# Substitutions in a minibinder against a plant leucine-rich repeat protein

A leucine exposed on a β-strand, close to a pair of aspartates, is the most distinctive residue of this binding site. The target is a leucine-rich repeat-containing N-terminal plant-type domain-containing protein from Petrosaviidae, or possibly one domain of it, and the binder is a helical protein of 94 residues. All structures here are predicted, and every outcome rests on a computed assessment of the interface rather than a measurement.

Target sequence: MCPFPFGHAHTLEQAKKFLSGPIPASLGDPKWGVIDLSRNELTGDASVLFGAAKPTTQIDISRNRFGFDLTGVTFPVNSTALDMNHNMIYGEIPAQINAVGGLVLFNVSYNRLCGEIPSGSVTAKFDEYSYLHNKCLCGAPLPACKSD

Starting binder: MSELEEKENRADDFVNFLKMVLGQMYDRGEIDDDDENLKELIKLAEKLLEIIFKEDESGKVKEFKEIFKEARKAVKKYPFPDKEVKEEFLKLLS

In silico complex, binder last:
Amino acid sequence: MCPFPFGHAHTLEQAKKFLSGPIPASLGDPKWGVIDLSRNELTGDASVLFGAAKPTTQIDISRNRFGFDLTGVTFPVNSTALDMNHNMIYGEIPAQINAVGGLVLFNVSYNRLCGEIPSGSVTAKFDEYSYLHNKCLCGAPLPACKSD
Amino acid sequence: MSELEEKENRADDFVNFLKMVLGQMYDRGEIDDDDENLKELIKLAEKLLEIIFKEDESGKVKEFKEIFKEARKAVKKYPFPDKEVKEEFLKLLS
């Protein structure tokens, strides 16, 4: 168990562990610096929380039941930490991830992603733990994609 | 804009980044709960939250600067497995 302090007014923080159901689309409207919705039972589409132009530097939606297509999502270009592990997110990791040059923490493990991990300087920084346990994700650091 | 707001935002960013990093290290089996350097980092993060939530704003900027200085020392001592992670902590505390 990780004993860590949490939350304040600049941050979208949900300290309660029992939030459920979908998030409202308008939750993406404020200019959050940090988003932490981790370890709840939230469902549905979290894509409103992302966007290349958003000022957000840290996003943690991990350990929920979110299910949406990641393929067309763009990540805030100034983000340093993106954690989406343990959800039902599907589609492919968007190549735009390699434009997020300051990214030092990335985790999409335990989802339903497929396709080749985009090759690039950002994705190359992360080991297999960031990508494991997906539906059909392939390419370094995971085993190479099968050619059919 | 205000120095206080800037320091509060940086303190919040540090605390939340520490939470994400420690969570990942915990999931990878890389955390020793009895590590004294880890306990020091957590205690400093708790002090930053106490300062953030104080209603009396007088002296907060000085308190943040003092804790940032101690936190930089603690970050340098702690054996984070990733150099870029350590560098990000130090940037937030600069």

Binder helix 1 initially lies across the target's strands, including that leucine, L105, while helix 4 meets the target around V104. Each design makes one substitution in the best design so far and is compared with it.

## Design 1: K19Y

Binder K19, in helix 1, packs against target F6 and forms salt bridges with target E13 and D36. With tyrosine here, the design is inferior by the score. Y19 makes no lasting contact, although binder F17 gains packing against target Q58. A neutral ring probably cannot replace a positive charge beside these carboxylates. K19 stays.

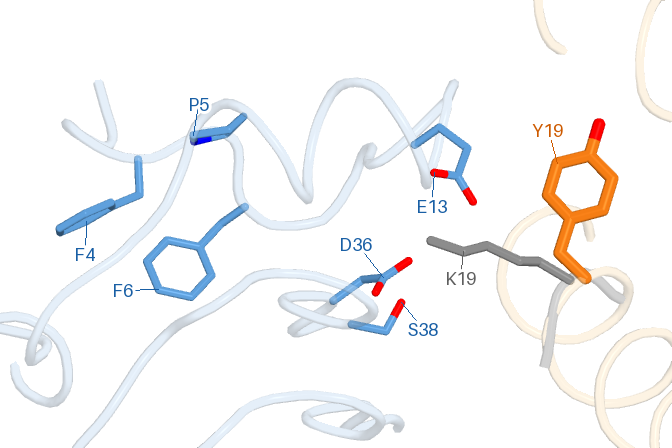
K19Y near target F6, E13 and D36, with the old side chain in gray, the new one in orange and target residues in blue. In every panel, a dashed line is a polar contact in that particular model; a bond that most other predictions lack is treated as absent in the text.

## Design 2: E84Q

In helix 4, binder E84 rests against target V104 and pairs with target K125. Changing it to glutamine has essentially no predicted effect. Q84 keeps the packing but loses the salt bridge, which suggests that this charge pair contributes little. E84 is retained.

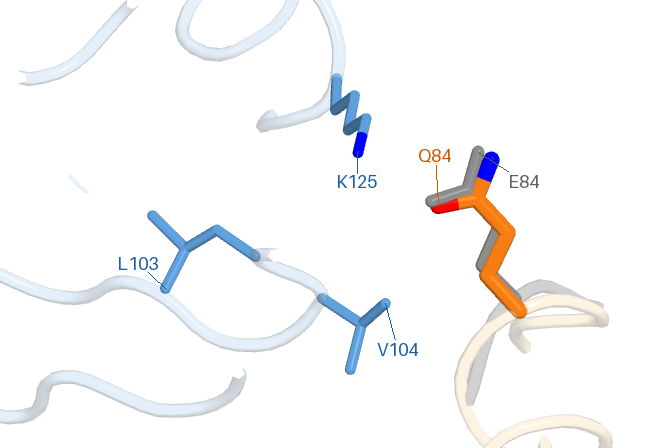
E84Q with target L103, V104 and K125.

## Design 3: K19R

Arginine replaces binder K19, the lysine that contacts target F6, E13 and D36. This design outperforms the starting binder in silico. R19 keeps the F6 and D36 contacts and exchanges target E13 for D60, while binder I42 also comes against F6. The broad guanidinium group is likely better than a lysine amine at spanning the two aspartates. K19R is carried forward.

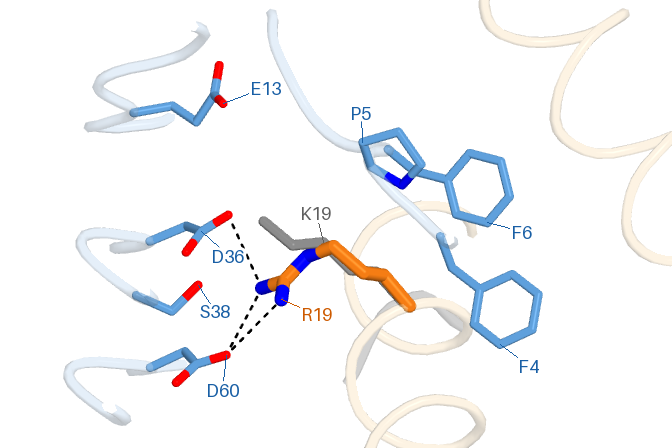
K19R with target F6, E13, D36 and D60.

## Design 4: E88L

Binder E88, in helix 4, packs against target T80 and V104. The predicted effect of leucine here is negative. L88 touches only T80, and binder V21 loses contact with target L105. The cost may come from this looser packing in the model more than from leucine itself. The substitution is dropped.

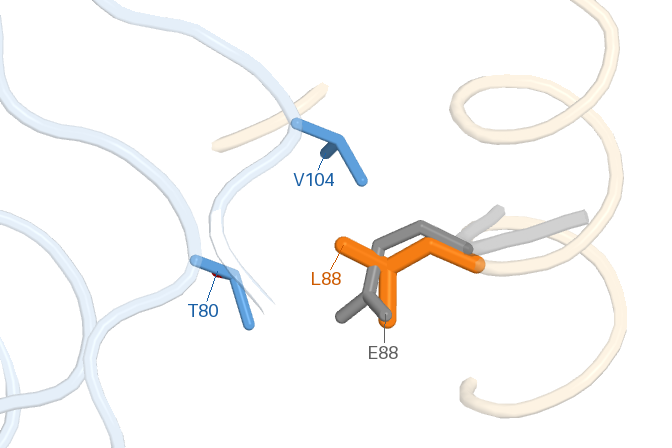
E88L beside target T80 and V104.

## Design 5: R19Q

Binder R19 lies against target F6 and bridges target D36 and D60. The glutamine variant underperforms in silico. Q19 offers only a hydrogen bond to D36; elsewhere, binder M20 gains contact with target D83 and binder E84 stops packing against target K125. As with tyrosine, loss of the positive charge is the likely cause. R19 stays.

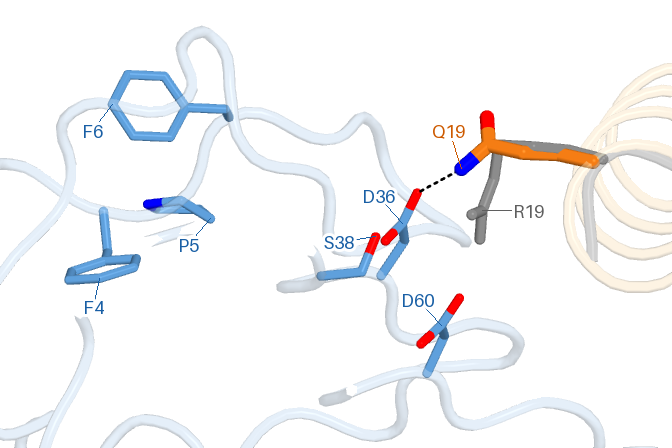
R19Q with target F6, D36 and D60.

## Design 6: Q24N

Binder Q24, in helix 1, only grazes target L105, F106 and N107. Shortening it to asparagine gives a design that is superior by the score. N24 hydrogen-bonds to target D83 and N107, so removing one methylene appears to put the amide at the right distance from both. Q24N joins K19R in the best design so far.

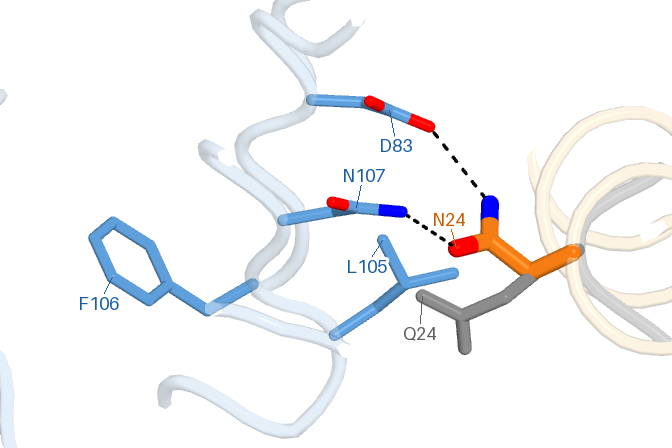
Q24N with target D83, L105, F106 and N107.

## Design 7: Y26F

Binder Y26, in helix 1, touches target M1 and C2 in the starting model but has no stable partner in the best design so far. Replacing it with phenylalanine leaves the score about level. F26 also lacks a steady contact, so the hydroxyl seems dispensable. Y26 remains.

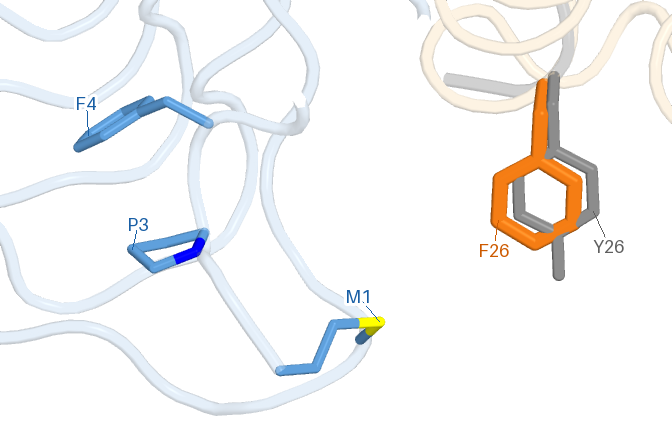
Y26F near target M1, P3 and F4.

## Design 8: K47E

Binder K47 sits in helix 2, clear of the target. The predicted effect of reversing its charge with glutamate is neutral. E47 is likewise out of contact, and probably too distant for its charge to matter. The substitution is not kept.

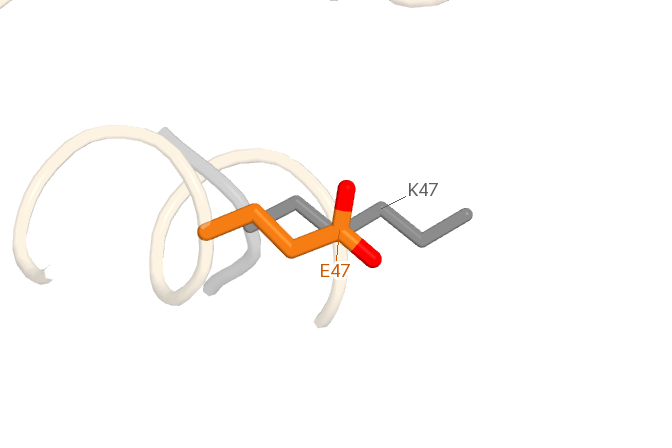
K47E, with no target residue close enough to be drawn.

## Design 9: L18I

Binder L18, in helix 1, has no consistent target contact. Its isomer isoleucine performs about equally in silico. I18 gains no partner, and the interface appears indifferent to this shift in branching. L18 is retained.

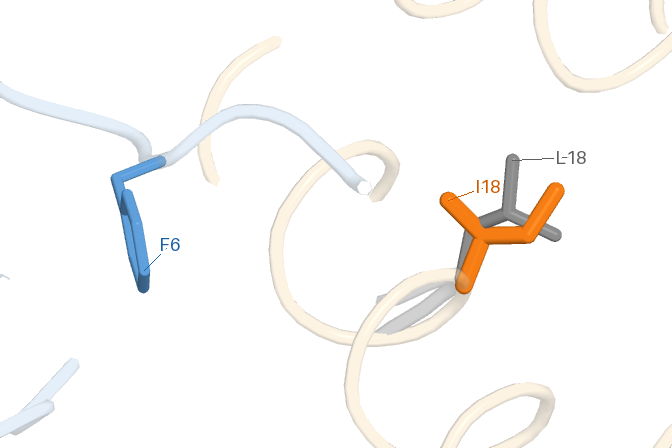
L18I near target F6.

## Design 10: F17S

Binder F17, in helix 1, packs against target A81, V104 and L105 and makes a backbone hydrogen bond with target Q58. Serine in its place has a strongly negative predicted effect. The binder can no longer be placed on the target with confidence, so no new contacts can be assigned. A small polar side chain presumably leaves the hydrophobic patch uncovered and removes an anchor. F17 stays.

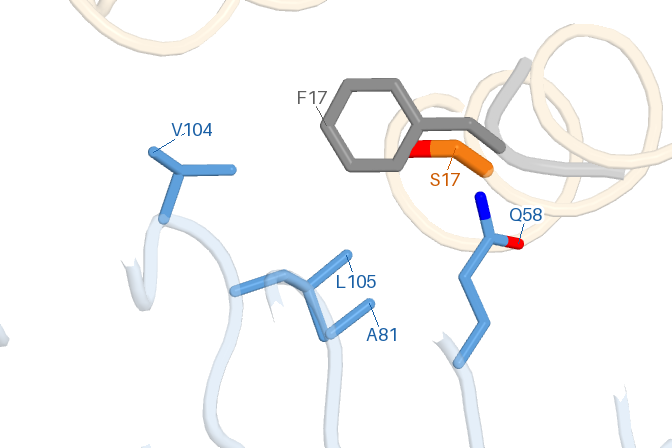
F17S with target Q58, A81, V104 and L105.

## Design 11: I42W

Binder I42, in helix 2, meets target F6 in an earlier model but has no steady contact in the best design so far. With tryptophan, the score is essentially unchanged. W42 forms no persistent contact either, so extra bulk alone does not seem to engage the target's N-terminal loop. I42 remains.

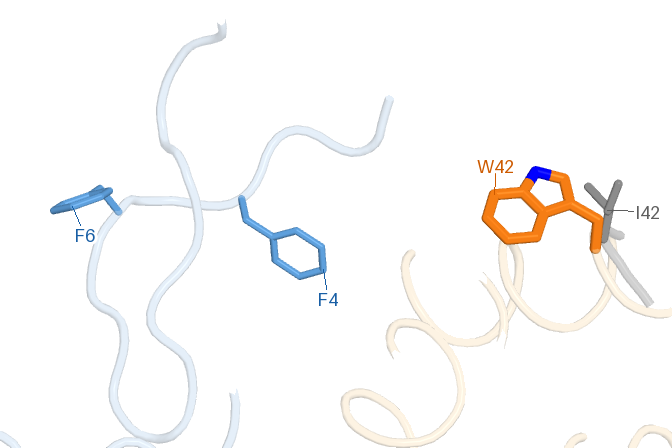
I42W near target F4 and F6.

## Design 12: F17Y

Tyrosine adds a hydroxyl to binder F17, which covers target A81, V104 and L105 and has a backbone hydrogen bond with target Q58. The resulting design is far inferior by the score. Y17 touches the same hydrophobic residues, but the Q58 bond is lost, as is the contact of binder V21 with L105. Binder Y26 and I31 gain packing against target F4. The hydroxyl may crowd the patch or be buried without a partner; together with serine, this points to a need for a large, fully nonpolar side chain. F17 is kept.

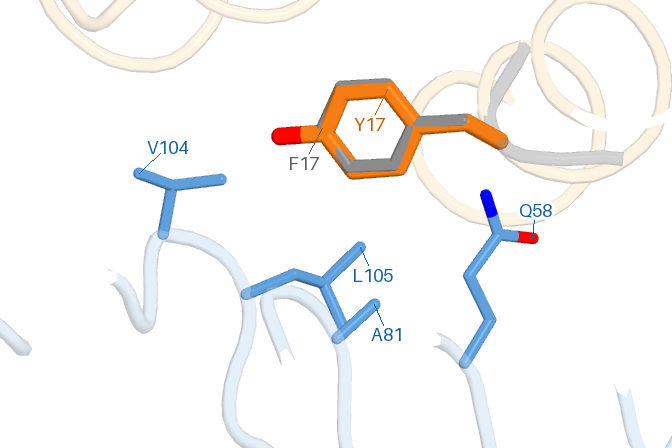
F17Y with target Q58, A81, V104 and L105.

## Design 13: N24R

Binder N24 hydrogen-bonds to target D83 and N107. When arginine takes its place, the design underperforms in silico. R24 merely brushes target V104 and L105, forming no salt bridge with D83, and binder V21 again parts from L105. Like glutamine, arginine is probably too long for this polar site, despite its complementary charge. N24 stays.

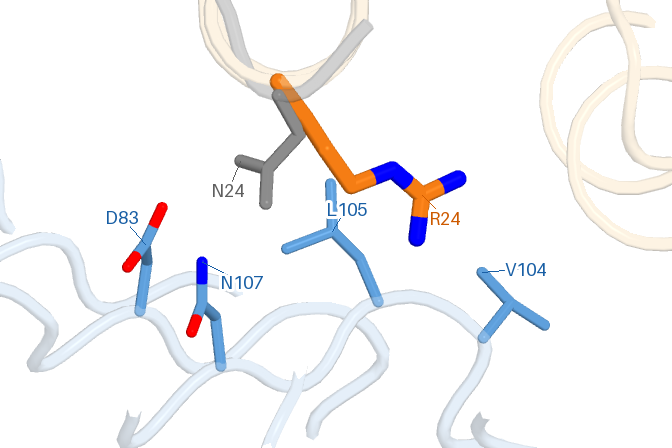
N24R with target D83, V104, L105 and N107.

## Design 14: D12F

Binder D12, in helix 1, makes only glancing contact with target H10 and T11. For phenylalanine, the predicted effect is large and negative. F12 packs against target V34, and binder I31 gains contact with target F4. These added contacts do not explain the result, though a bulky ring might disturb how the helix sits. The substitution is discarded.

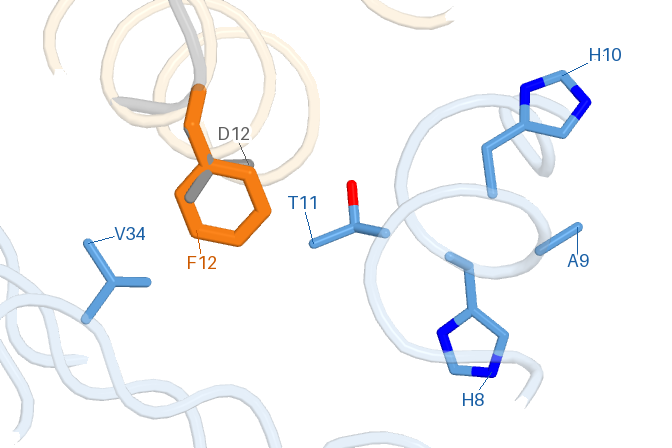
D12F near target H10, T11 and V34.

## Design 15: D13Q

In the best design so far, binder D13 of helix 1 engages the target only through a backbone hydrogen bond with Q58. Glutamine here has a positive predicted effect. Q13 keeps that bond and adds one to target T57, although binder F17 loses its own backbone bond with Q58. The longer, neutral side chain likely reaches a partner that aspartate cannot. D13Q is carried forward with K19R/Q24N.

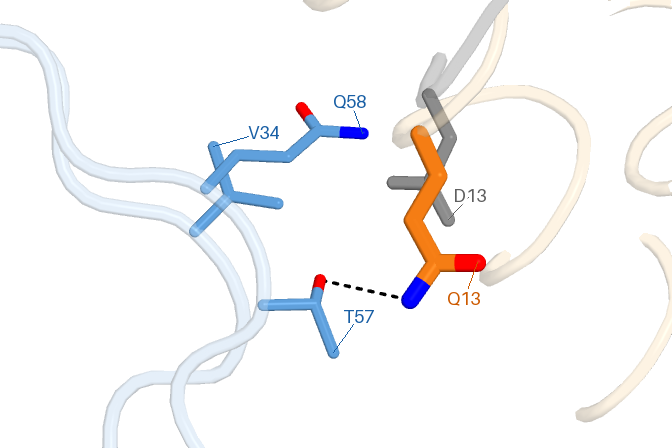
D13Q with target V34, T57 and Q58.

## Design 16: I51V

Binder I51 lies in helix 2, away from the interface. Trimming it to valine makes no appreciable difference in silico. V51 does not reach the target either, and the modelled binder seems to tolerate the smaller side chain. I51 is retained.

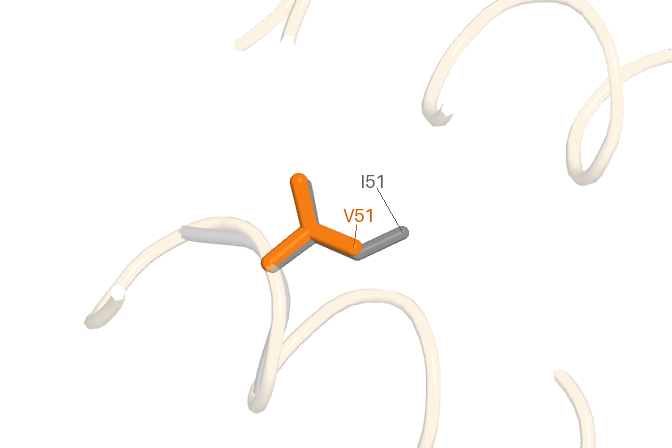
I51V, with no target residue near enough to be shown.

## Design 17: E88L

Leucine again replaces binder E88, which still packs against target T80 and V104, now in the D13Q/K19R/Q24N background. The two designs are comparable by the score. L88 keeps both contacts, unlike in design 4, which suggests that leucine's effect depends on the surrounding packing. It brings no gain in either background, and E88 stays.

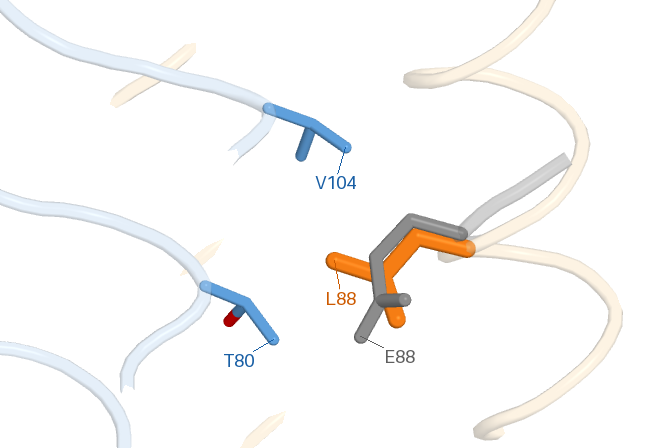
E88L with target T80 and V104.

## The best design

The best design overall is design 15, which carries D13Q/K19R/Q24N, all in helix 1. It is far superior to the starting binder by the score, and its interface is predicted with confidence.

Final binder: MSELEEKENRADQFVNFLRMVLGNMYDRGEIDDDDENLKELIKLAEKLLEIIFKEDESGKVKEFKEIFKEARKAVKKYPFPDKEVKEEFLKLLS

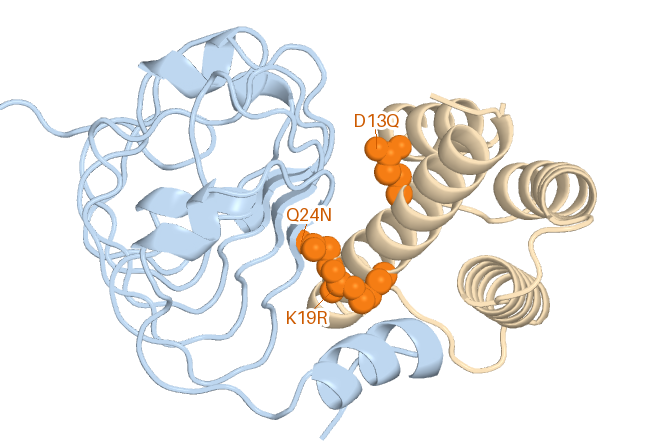
The whole final complex, with the target in pale blue, the binder in pale orange and the side chains that differ from the start as orange spheres.

## What this target wants from a binder

The predictions favor a helix that covers the hydrophobic patch of target A81, V104 and L105, with phenylalanine at binder position 17 as its anchor. Binder M20 and V21 add packing against L105, though neither is varied here.

Around this patch, the models reward polar side chains of the right reach. Position 19 favors a positive charge, with arginine preferred to lysine; in the final model it pairs with target D36 and D60 and hydrogen-bonds to target S38. Position 24 favors the short amide of asparagine, facing target D83 and N107, and position 13 favors glutamine over aspartate, facing target T57. Untested salt bridges also join binder D27 and R28 to target R63 and D127, respectively.

The predictions disfavor serine or tyrosine at binder position 17, neutral residues at 19, longer side chains at 24 and phenylalanine at 12. Leucine at 88 is neutral at best, and the substitutions tried at 18, 26, 42, 47, 51 and 84 leave predicted binding about the same.